# A nanobody against the strand and helices of a Bola-like protein

A tryptophan on the last helix was the landmark of this site on the Bola-like protein from Pezizomycotina. Beside it ran a β-strand, and the flanking helices presented prolines, glutamates and lysines.

Target sequence: MSASSGVTPESLKALLEEKVGAVHVEIADLSGGCGQMFEAVIVSQQFEKKTTLARHRLVNAALKEQIAAIHAWTPKCHTPEEWEKKKAQA

Starting nanobody (VHH) sequence: QVQLQESGGGLVQPGGSLRLSCAASGSISSFSTMGWYRQDPGKGRELVALIYRGGYKLYAGSVKGRFTISRDNAKNTVYLEMSSLKPEDTAVYYCNAWSSDRIGNSEDFWGQGTQVTVSS

This is the structural model for those sequences.
């Protein structure tokens, strides 16, 4: 069993809401609850008119300390408009 | 089990106003979004307006400035204030509520629809 990072889905969601203006967040712990590998869907208007790289930089700056404490972090960043189109195609 | 009940549709003249309401009842009391779609016969449903739990609002371009969405989270109710109505707003309006758990399991709920007709 891997050592826990102390980072939780709840703490990540709160920071994304506060620092990134996220209106919707989904987070999965891919490390079996050890808090070492996360995949996230992040929906925010702050991603408007930004490239994927710029969106990732915005998120990673906001979560710098948390990302440094974990093994892997995979964000999927959408504007609200993009997210609603993605939901309609599912 | 969730049920959505729409009210407030009807017939109005161009330039008129209507207020749609939709109350959600059942086992889910917190939805990530609530909103309104509309549909003409033989066409797909078109997004009109959505409101996120935190208050962020999203509108179709054709209704911006004329329609206002709001929600009362305590009552699990969403409202659509429609003003400056045009004949092209004629459609069946469907209430939608969408819930998602933390890991992305999601579920859509739909009302039965309420007819809005704008005609002189």
């Amino acid at each position: 069993m891997s050592a826990s990072s102390g980072v939780t889905p709840e703490s990540l969601k709160a920071l994304l809401e506060e620092k990134v203006g996220a209106v919707h967040v989904e987070i999965a712990d891919l490390s079996g609850g050890c808090g070492q590998m996360f995949e996230a869907v992040i929906v925010s208007q702050q991603f408007e008119k930004k490239t994927t790289l710029a969106r990732h930089r915005l998120v990673n700056a906001a979560l710098k300390e948390q990302i440094a404490a974990i093994h892997a972090w995979t964000p999927k960043c959408h504007t609200p408009e993009e997210w609603e189109k993605k939901k309609a195609q599912a | 089990q969730v049920q959505l009940q729409e009210s407030g549709g009807g017939l109005v003249q161009p330039g008129g106003s209507l207020r749609l309401s939709c109350a959600a009842s059942g086992s889910i009391s917190s939805f990530s979004t609530m909103g309104w779609y509309r549909q003409d016969p033989g066409k797909g449903r078109e997004l009109v307006a959505l409101i996120y739990r935190g208050g962020y609002k999203l509108y179709a371009g054709s209704v911006k400035g004329r329609f206002t969405i709001s929600r009362d989270n305590a009552k699990n109710t969403v409202y659509l204030e429609m003003s400056s109505l045009k004949p092209e707003d004629t459609a069946v309006y469907y209430c939608n509520a969408w819930s998602s758990d933390r890991i992305g399991n999601s579920e859509d709920f739909w009302g039965q629809g309420t007819q809005v007709t704008v005609s002189s």

All structures and changes in binding described here were predicted by computation, and none was measured. Residues are numbered sequentially along each chain, without an antibody scheme.

In the starting model, binder Leu50, Tyr52, Tyr56 and Leu58 of CDR2 covered target Val23, Gln45, Pro80, Glu81 and Glu84. From CDR3, Trp98 lay against target His24, Trp83 and Lys87, while Arg102 reached target Pro9 and hydrogen-bonded to the backbone of Ile27. Each step made replacements in the parent sequence, meaning the best binder design up to that point.

## 1. Tyr56Arg

The CDR2 replacement Tyr56Arg was computed to be strongly unfavorable. Tyrosine had rested on target Val23, Gln45 and Pro80, whereas the arginine variant could not be placed reliably. A flexible, charged side chain probably made a poor substitute for a flat ring on this largely nonpolar patch.

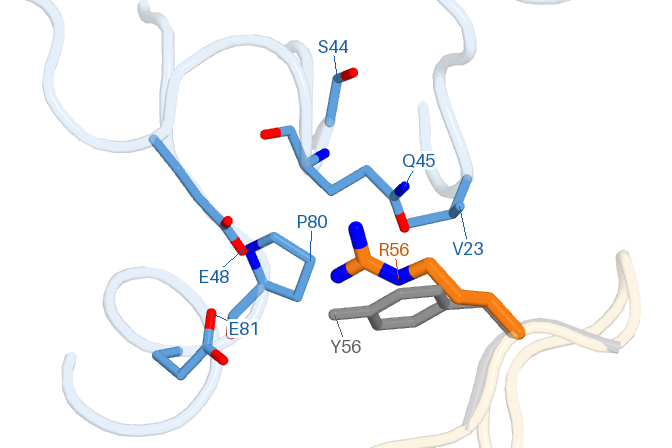
Tyr56Arg laid onto the earlier pose near target Val23, Gln45 and Pro80, with the old side chain gray, the new one orange and target residues blue. Each close-up shows one of several predicted models, with close polar atoms joined by dashes; the text counts only contacts that most of the models share.

## 2. Thr33Ser

Thr33Ser, in CDR1, was computed to be favorable and entered the parent sequence. Threonine had grazed target Glu84 and Lys87, and serine grazed only Lys87, while binder framework residue Leu47 gained contact with Glu84. Removing a methyl group may have let neighboring residues settle against the helix.

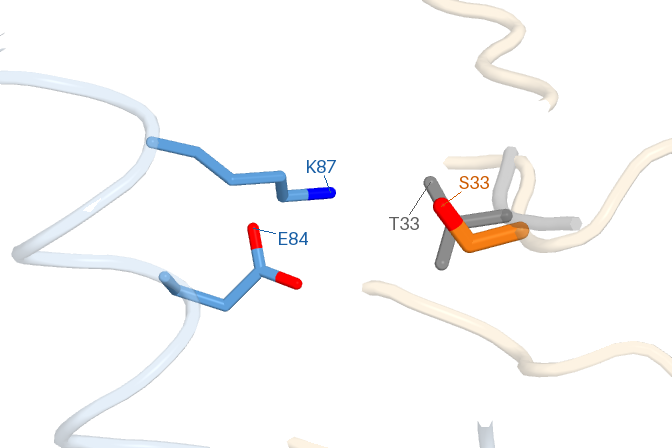
Thr33Ser beside target Glu84 and Lys87.

## 3. Tyr52Phe

A strongly unfavorable change was computed for Tyr52Phe in CDR2. Tyrosine had contacted target Val23, His24 and Pro80 and hydrogen-bonded to Glu84, but phenylalanine gave no dependable binding arrangement. Since only the hydroxyl was removed, its bond to the carboxylate was probably an anchor.

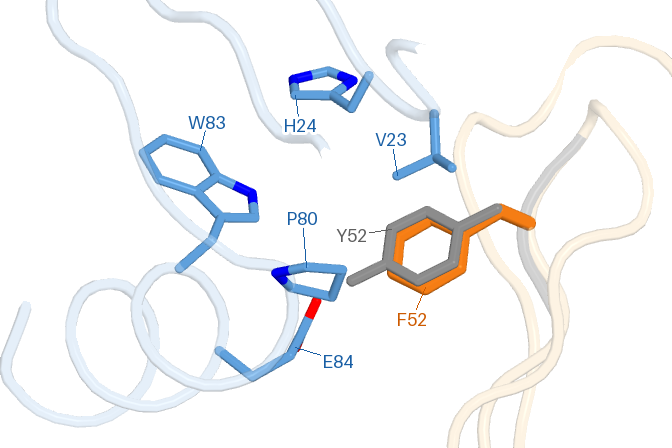
Tyr52Phe laid onto the earlier pose among target Val23, His24, Pro80, Trp83 and Glu84.

## 4. Gly54Thr

Gly54Thr, also in CDR2, was computed to be favorable and was carried forward. Glycine had made no lasting contact, whereas threonine leaned on target Val23. A small side chain may have helped by adding surface or by restricting a flexible loop backbone.

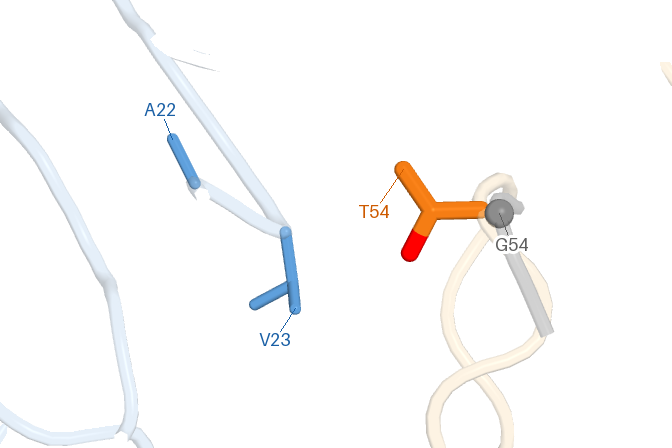
Gly54Thr next to target Ala22 and Val23.

## 5. Leu50Gln

The computed effect of Leu50Gln in CDR2 was strongly unfavorable. Both side chains lay against target Glu84, but the surroundings shifted. Binder Ser32 and Tyr37 gained hydrogen bonds to target His24 and the Glu84 backbone, while binder Leu58, Ser100 and Ile103 lost contacts with target Glu81, Glu26 and Glu39, respectively. The polar amide apparently disturbed a fit that leucine had supported.

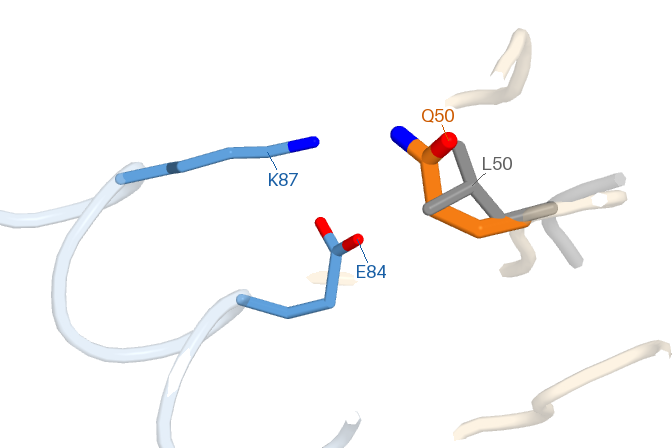
Leu50Gln with target Glu84 and Lys87.

## 6. Tyr56Phe and Arg102Leu

Together, Tyr56Phe and Arg102Leu were computed to be favorable, and both joined the parent sequence. Phe56 kept the ring contacts with target Val23, Gln45 and Pro80. Arg102 had by this stage only brushed target Glu26 and Ile27, whereas leucine nestled among Pro9, Glu10, Lys13, Val25 and Ile27 and formed a backbone-to-backbone hydrogen bond with Ile27. Binder Ser100 lost its bond to target Glu26, and binder Ile103 left target Glu39 and Val41.

Leucine plausibly suited this surface of nonpolar side chains and the carbon stems of charged ones, although neither replacement could be credited separately.

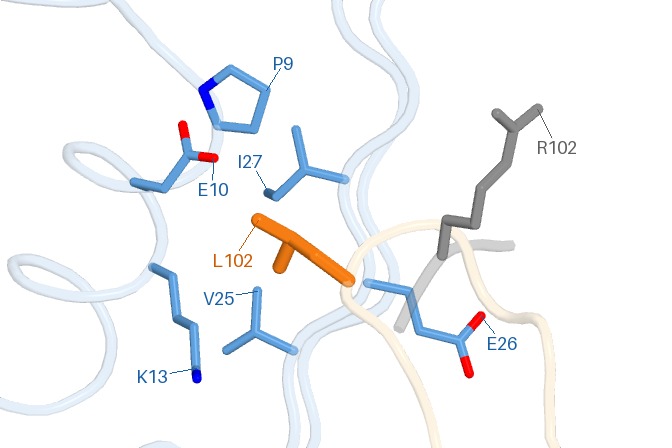
Arg102Leu among target Pro9, Glu10, Lys13, Val25, Glu26 and Ile27.

## 7. Leu102Lys

Leu102Lys was computed to be unfavorable. Lysine gave up the leucine's packing and its backbone bond to target Ile27, and merely skimmed Glu26. Binder Ser100 and Ile103 regained contacts, while binder Leu58 lost target Glu84. The surface between helix and strand seemed to prefer a hydrophobic residue to a positive charge, perhaps partly because target Lys13 bordered it.

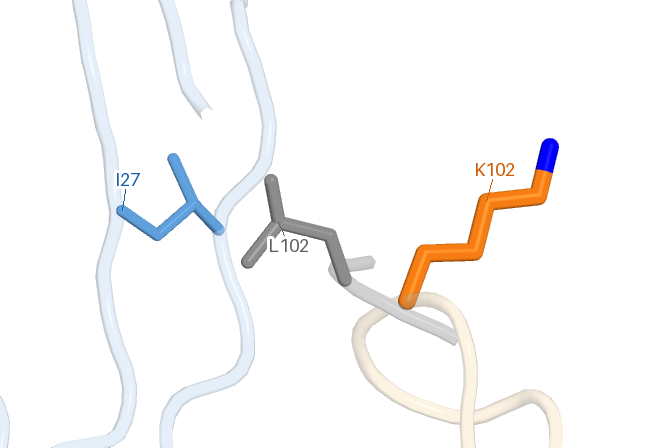
Leu102Lys near target Ile27, with the old binder laid onto the new pose.

## 8. Leu58Phe

For Leu58Phe in CDR2, the computed change was unfavorable. Leucine had spanned target Pro80, Glu81 and Glu84, and phenylalanine retained Pro80 and Glu81 only. The rigid ring probably followed the helix surface less closely than the branched aliphatic chain.

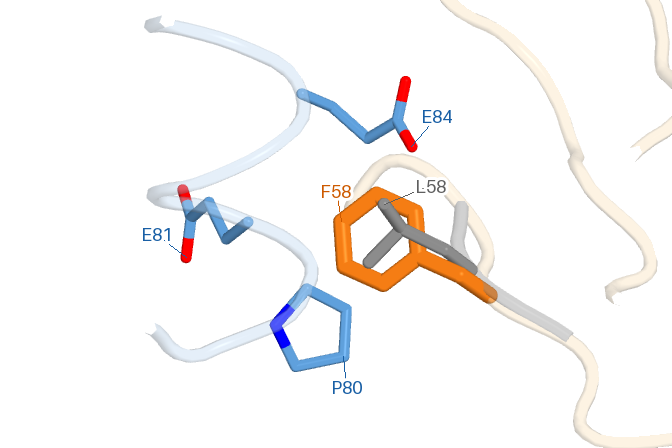
Leu58Phe against target Pro80, Glu81 and Glu84.

## 9. Gly104Asn

In CDR3, Gly104Asn was computed to be highly unfavorable. Glycine had made glancing contact with target Glu26, and asparagine held no steady contact. Binder Ser100 gained a hydrogen bond to Glu26, but binder Leu102 withdrew from target Pro9, Glu10 and Lys13. Glycine may have permitted a loop shape that seated the leucine.

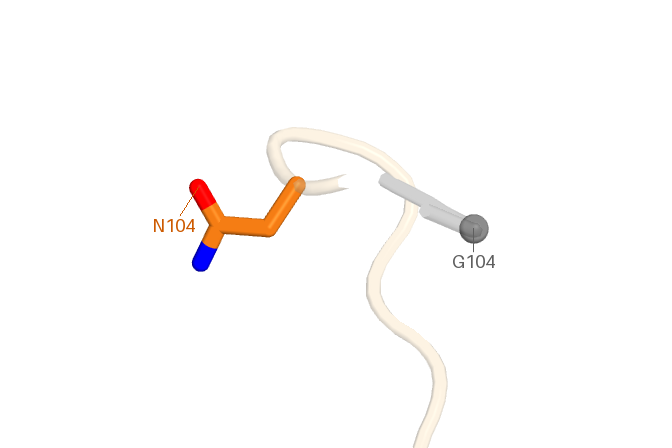
Gly104Asn with the old binder laid onto the new pose and no target residue near enough to be drawn.

## 10. Leu50Phe

Leu50Phe was computed to be strongly unfavorable. Like leucine, the ring touched target Glu84, and binder Ser33 and Tyr37 gained hydrogen bonds to target Lys87 and Glu84, respectively. Binder Trp98, however, lost target His24. Taken with the glutamine result, this suggested that position 50 needed both the size and the nonpolar character of leucine.

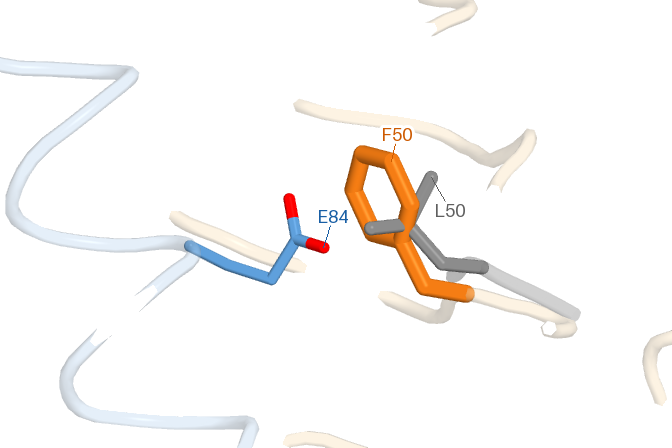
Leu50Phe beside target Glu84.

## 11. Arg53Lys

An unfavorable change was computed for Arg53Lys in CDR2. Arginine had formed a salt bridge with target Glu17 while lying near the like charge of Lys13. Lysine stayed near that charge without the bridge. Binder Leu58 also lost target Glu84, and binder Leu102 traded target Pro9 and Glu10 for Glu26. The cost may therefore have reflected this wider shift in packing as much as the missing ion pair.

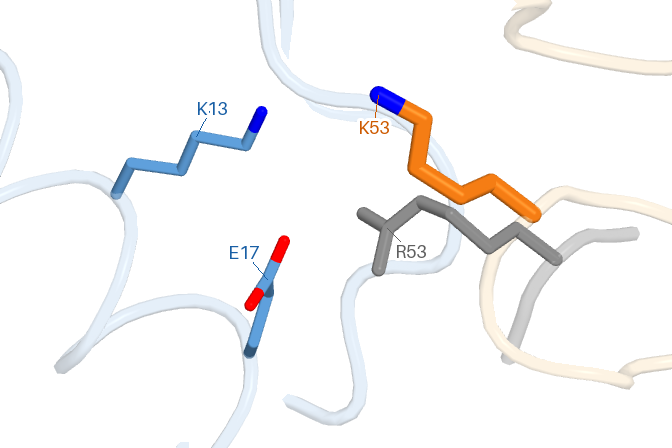
Arg53Lys with target Lys13 and Glu17.

## 12. Tyr52Phe

Repeated in the newer parent sequence, Tyr52Phe was again computed to be strongly unfavorable. Tyrosine had covered target Val23 and Pro80 and bonded to Glu84, and without its hydroxyl the binder's position became uncertain. The replacements adopted since step 3 had evidently not made that group dispensable.

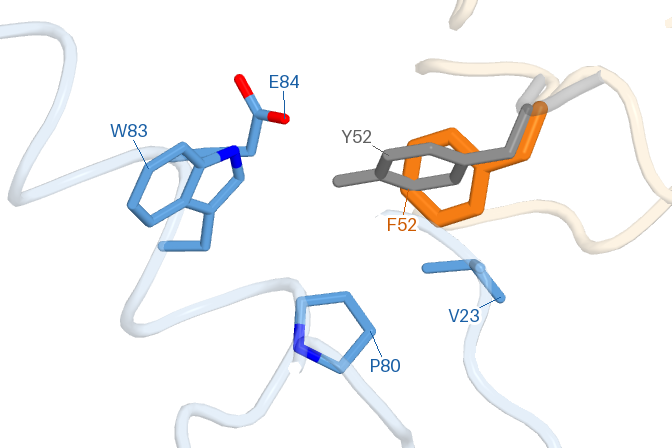
Tyr52Phe laid onto the earlier pose near target Val23, Pro80, Trp83 and Glu84.

## 13. Ser33Glu and Leu58Ile

The pair Ser33Glu and Leu58Ile was computed to be highly unfavorable. In the parent sequence, Ser33 had no persistent contact and Leu58 lay across target Pro80, Glu81 and Glu84. The variant yielded no trustworthy complex. Either the added charge or the altered branching could have been responsible, and this step did not separate them.

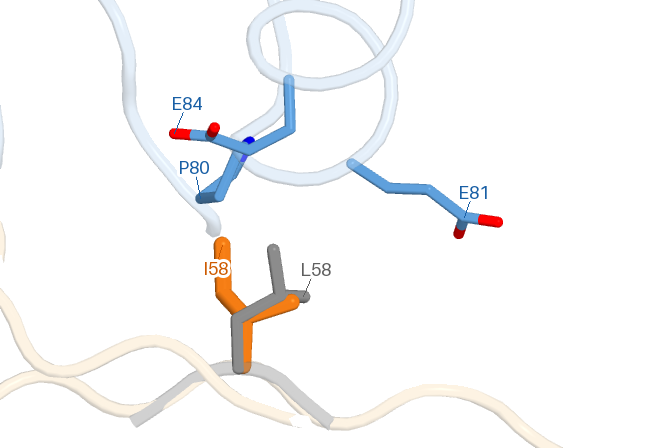
Leu58Ile laid onto the earlier pose beside target Pro80, Glu81 and Glu84.

## 14. Thr54Ser

Thr54Ser was computed to be roughly neutral, and the parent sequence kept threonine. Serine touched target Val23 only lightly, and binder Arg53 lost its salt bridge to target Glu17. Neither close packing at position 54 nor that bridge thus appeared essential. The advantage over glycine may have come simply from having a small side chain.

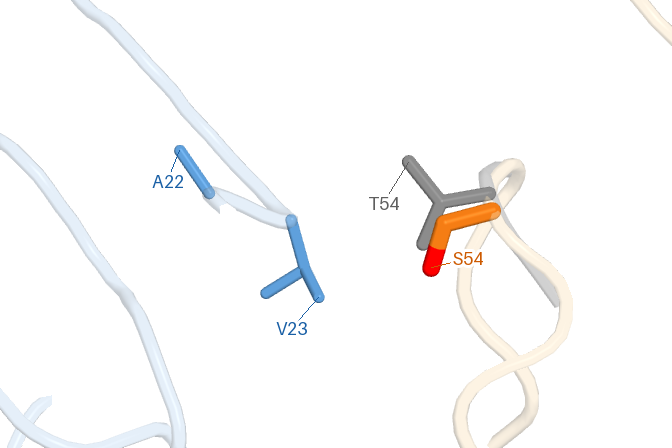
Thr54Ser next to target Ala22 and Val23.

## 15. Ser33Asp

The computed effect of Ser33Asp was strongly unfavorable. Serine had no stable contact to lose, yet the aspartate variant found no well-defined position, so direct contacts did not explain the result. A carboxylate may have been costly to shield from water or repelled by target Glu84, which would also fit step 13.

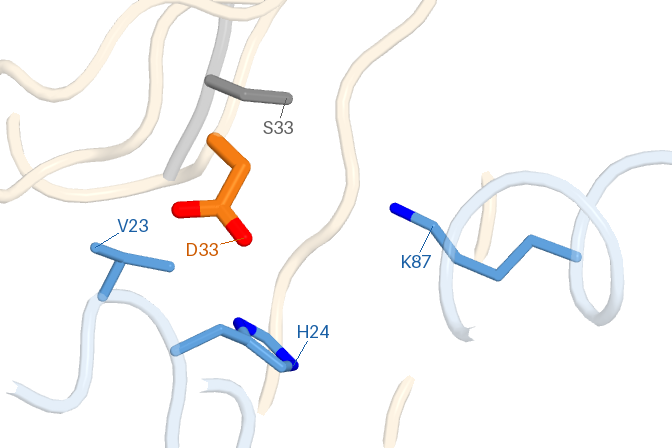
Ser33Asp laid onto the earlier pose near target Val23, His24 and Lys87.

## 16. Trp98Tyr and Leu102Ser

Combined in CDR3, Trp98Tyr and Leu102Ser were computed to be strongly unfavorable. Tyr98 kept target His24 and Lys87 and added a hydrogen bond to Glu26, but lost Trp83. Ser102 only grazed target Ile27 and Ala28, without the leucine's packing or backbone bond. Both replacements removed nonpolar surface, a likely cause, although their shares remained unknown.

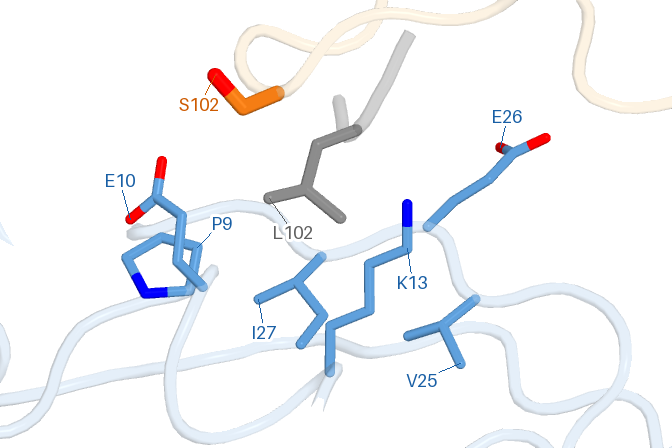
Leu102Ser among target Pro9, Glu10, Lys13, Val25, Glu26 and Ile27.

## The resulting design and the target's preferences

The best design was that of step 6, carrying Thr33Ser, Gly54Thr, Tyr56Phe and Arg102Leu. It was computed to be far more favorable than the start, and its interface was predicted with confidence.

Final sequence: QVQLQESGGGLVQPGGSLRLSCAASGSISSFSSMGWYRQDPGKGRELVALIYRTGFKLYAGSVKGRFTISRDNAKNTVYLEMSSLKPEDTAVYYCNAWSSDLIGNSEDFWGQGTQVTVSS

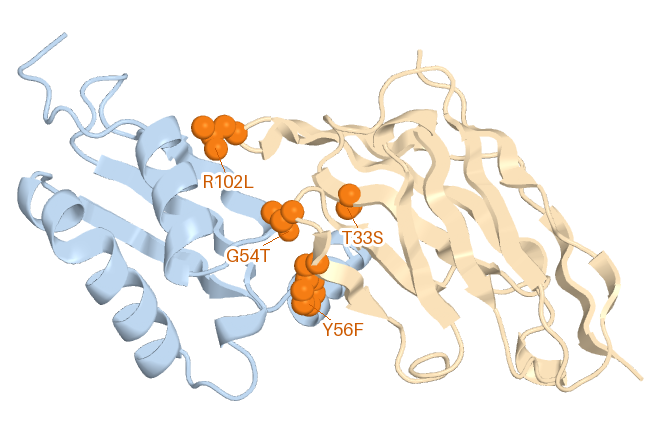
The whole final complex, with the target pale blue, the binder pale orange and side chains that differ from the start as orange spheres.

In CDR2, the predictions favored a tyrosine at binder position 52 to hydrogen-bond with target Glu84, leucines at 50 and 58 against the same helix, and an aromatic ring at 56 over target Val23 and Pro80. Arginine was preferred to lysine at 53, and either threonine or serine served at 54. In CDR3, they favored leucine at 102 between the target's first helix and strand, supported by glycine at 104. Tryptophan at 98 covered target His24, Trp83 and Lys87, although it was never tested alone. Position 33 of CDR1 did best with a small, neutral serine.

The predictions argued against acidic residues at 33, positive charges at 56 or 102, phenylalanine at 50, 52 or 58, and amides at 50 or 104. New hydrogen bonds repeatedly failed to compensate in variants that lost established packing.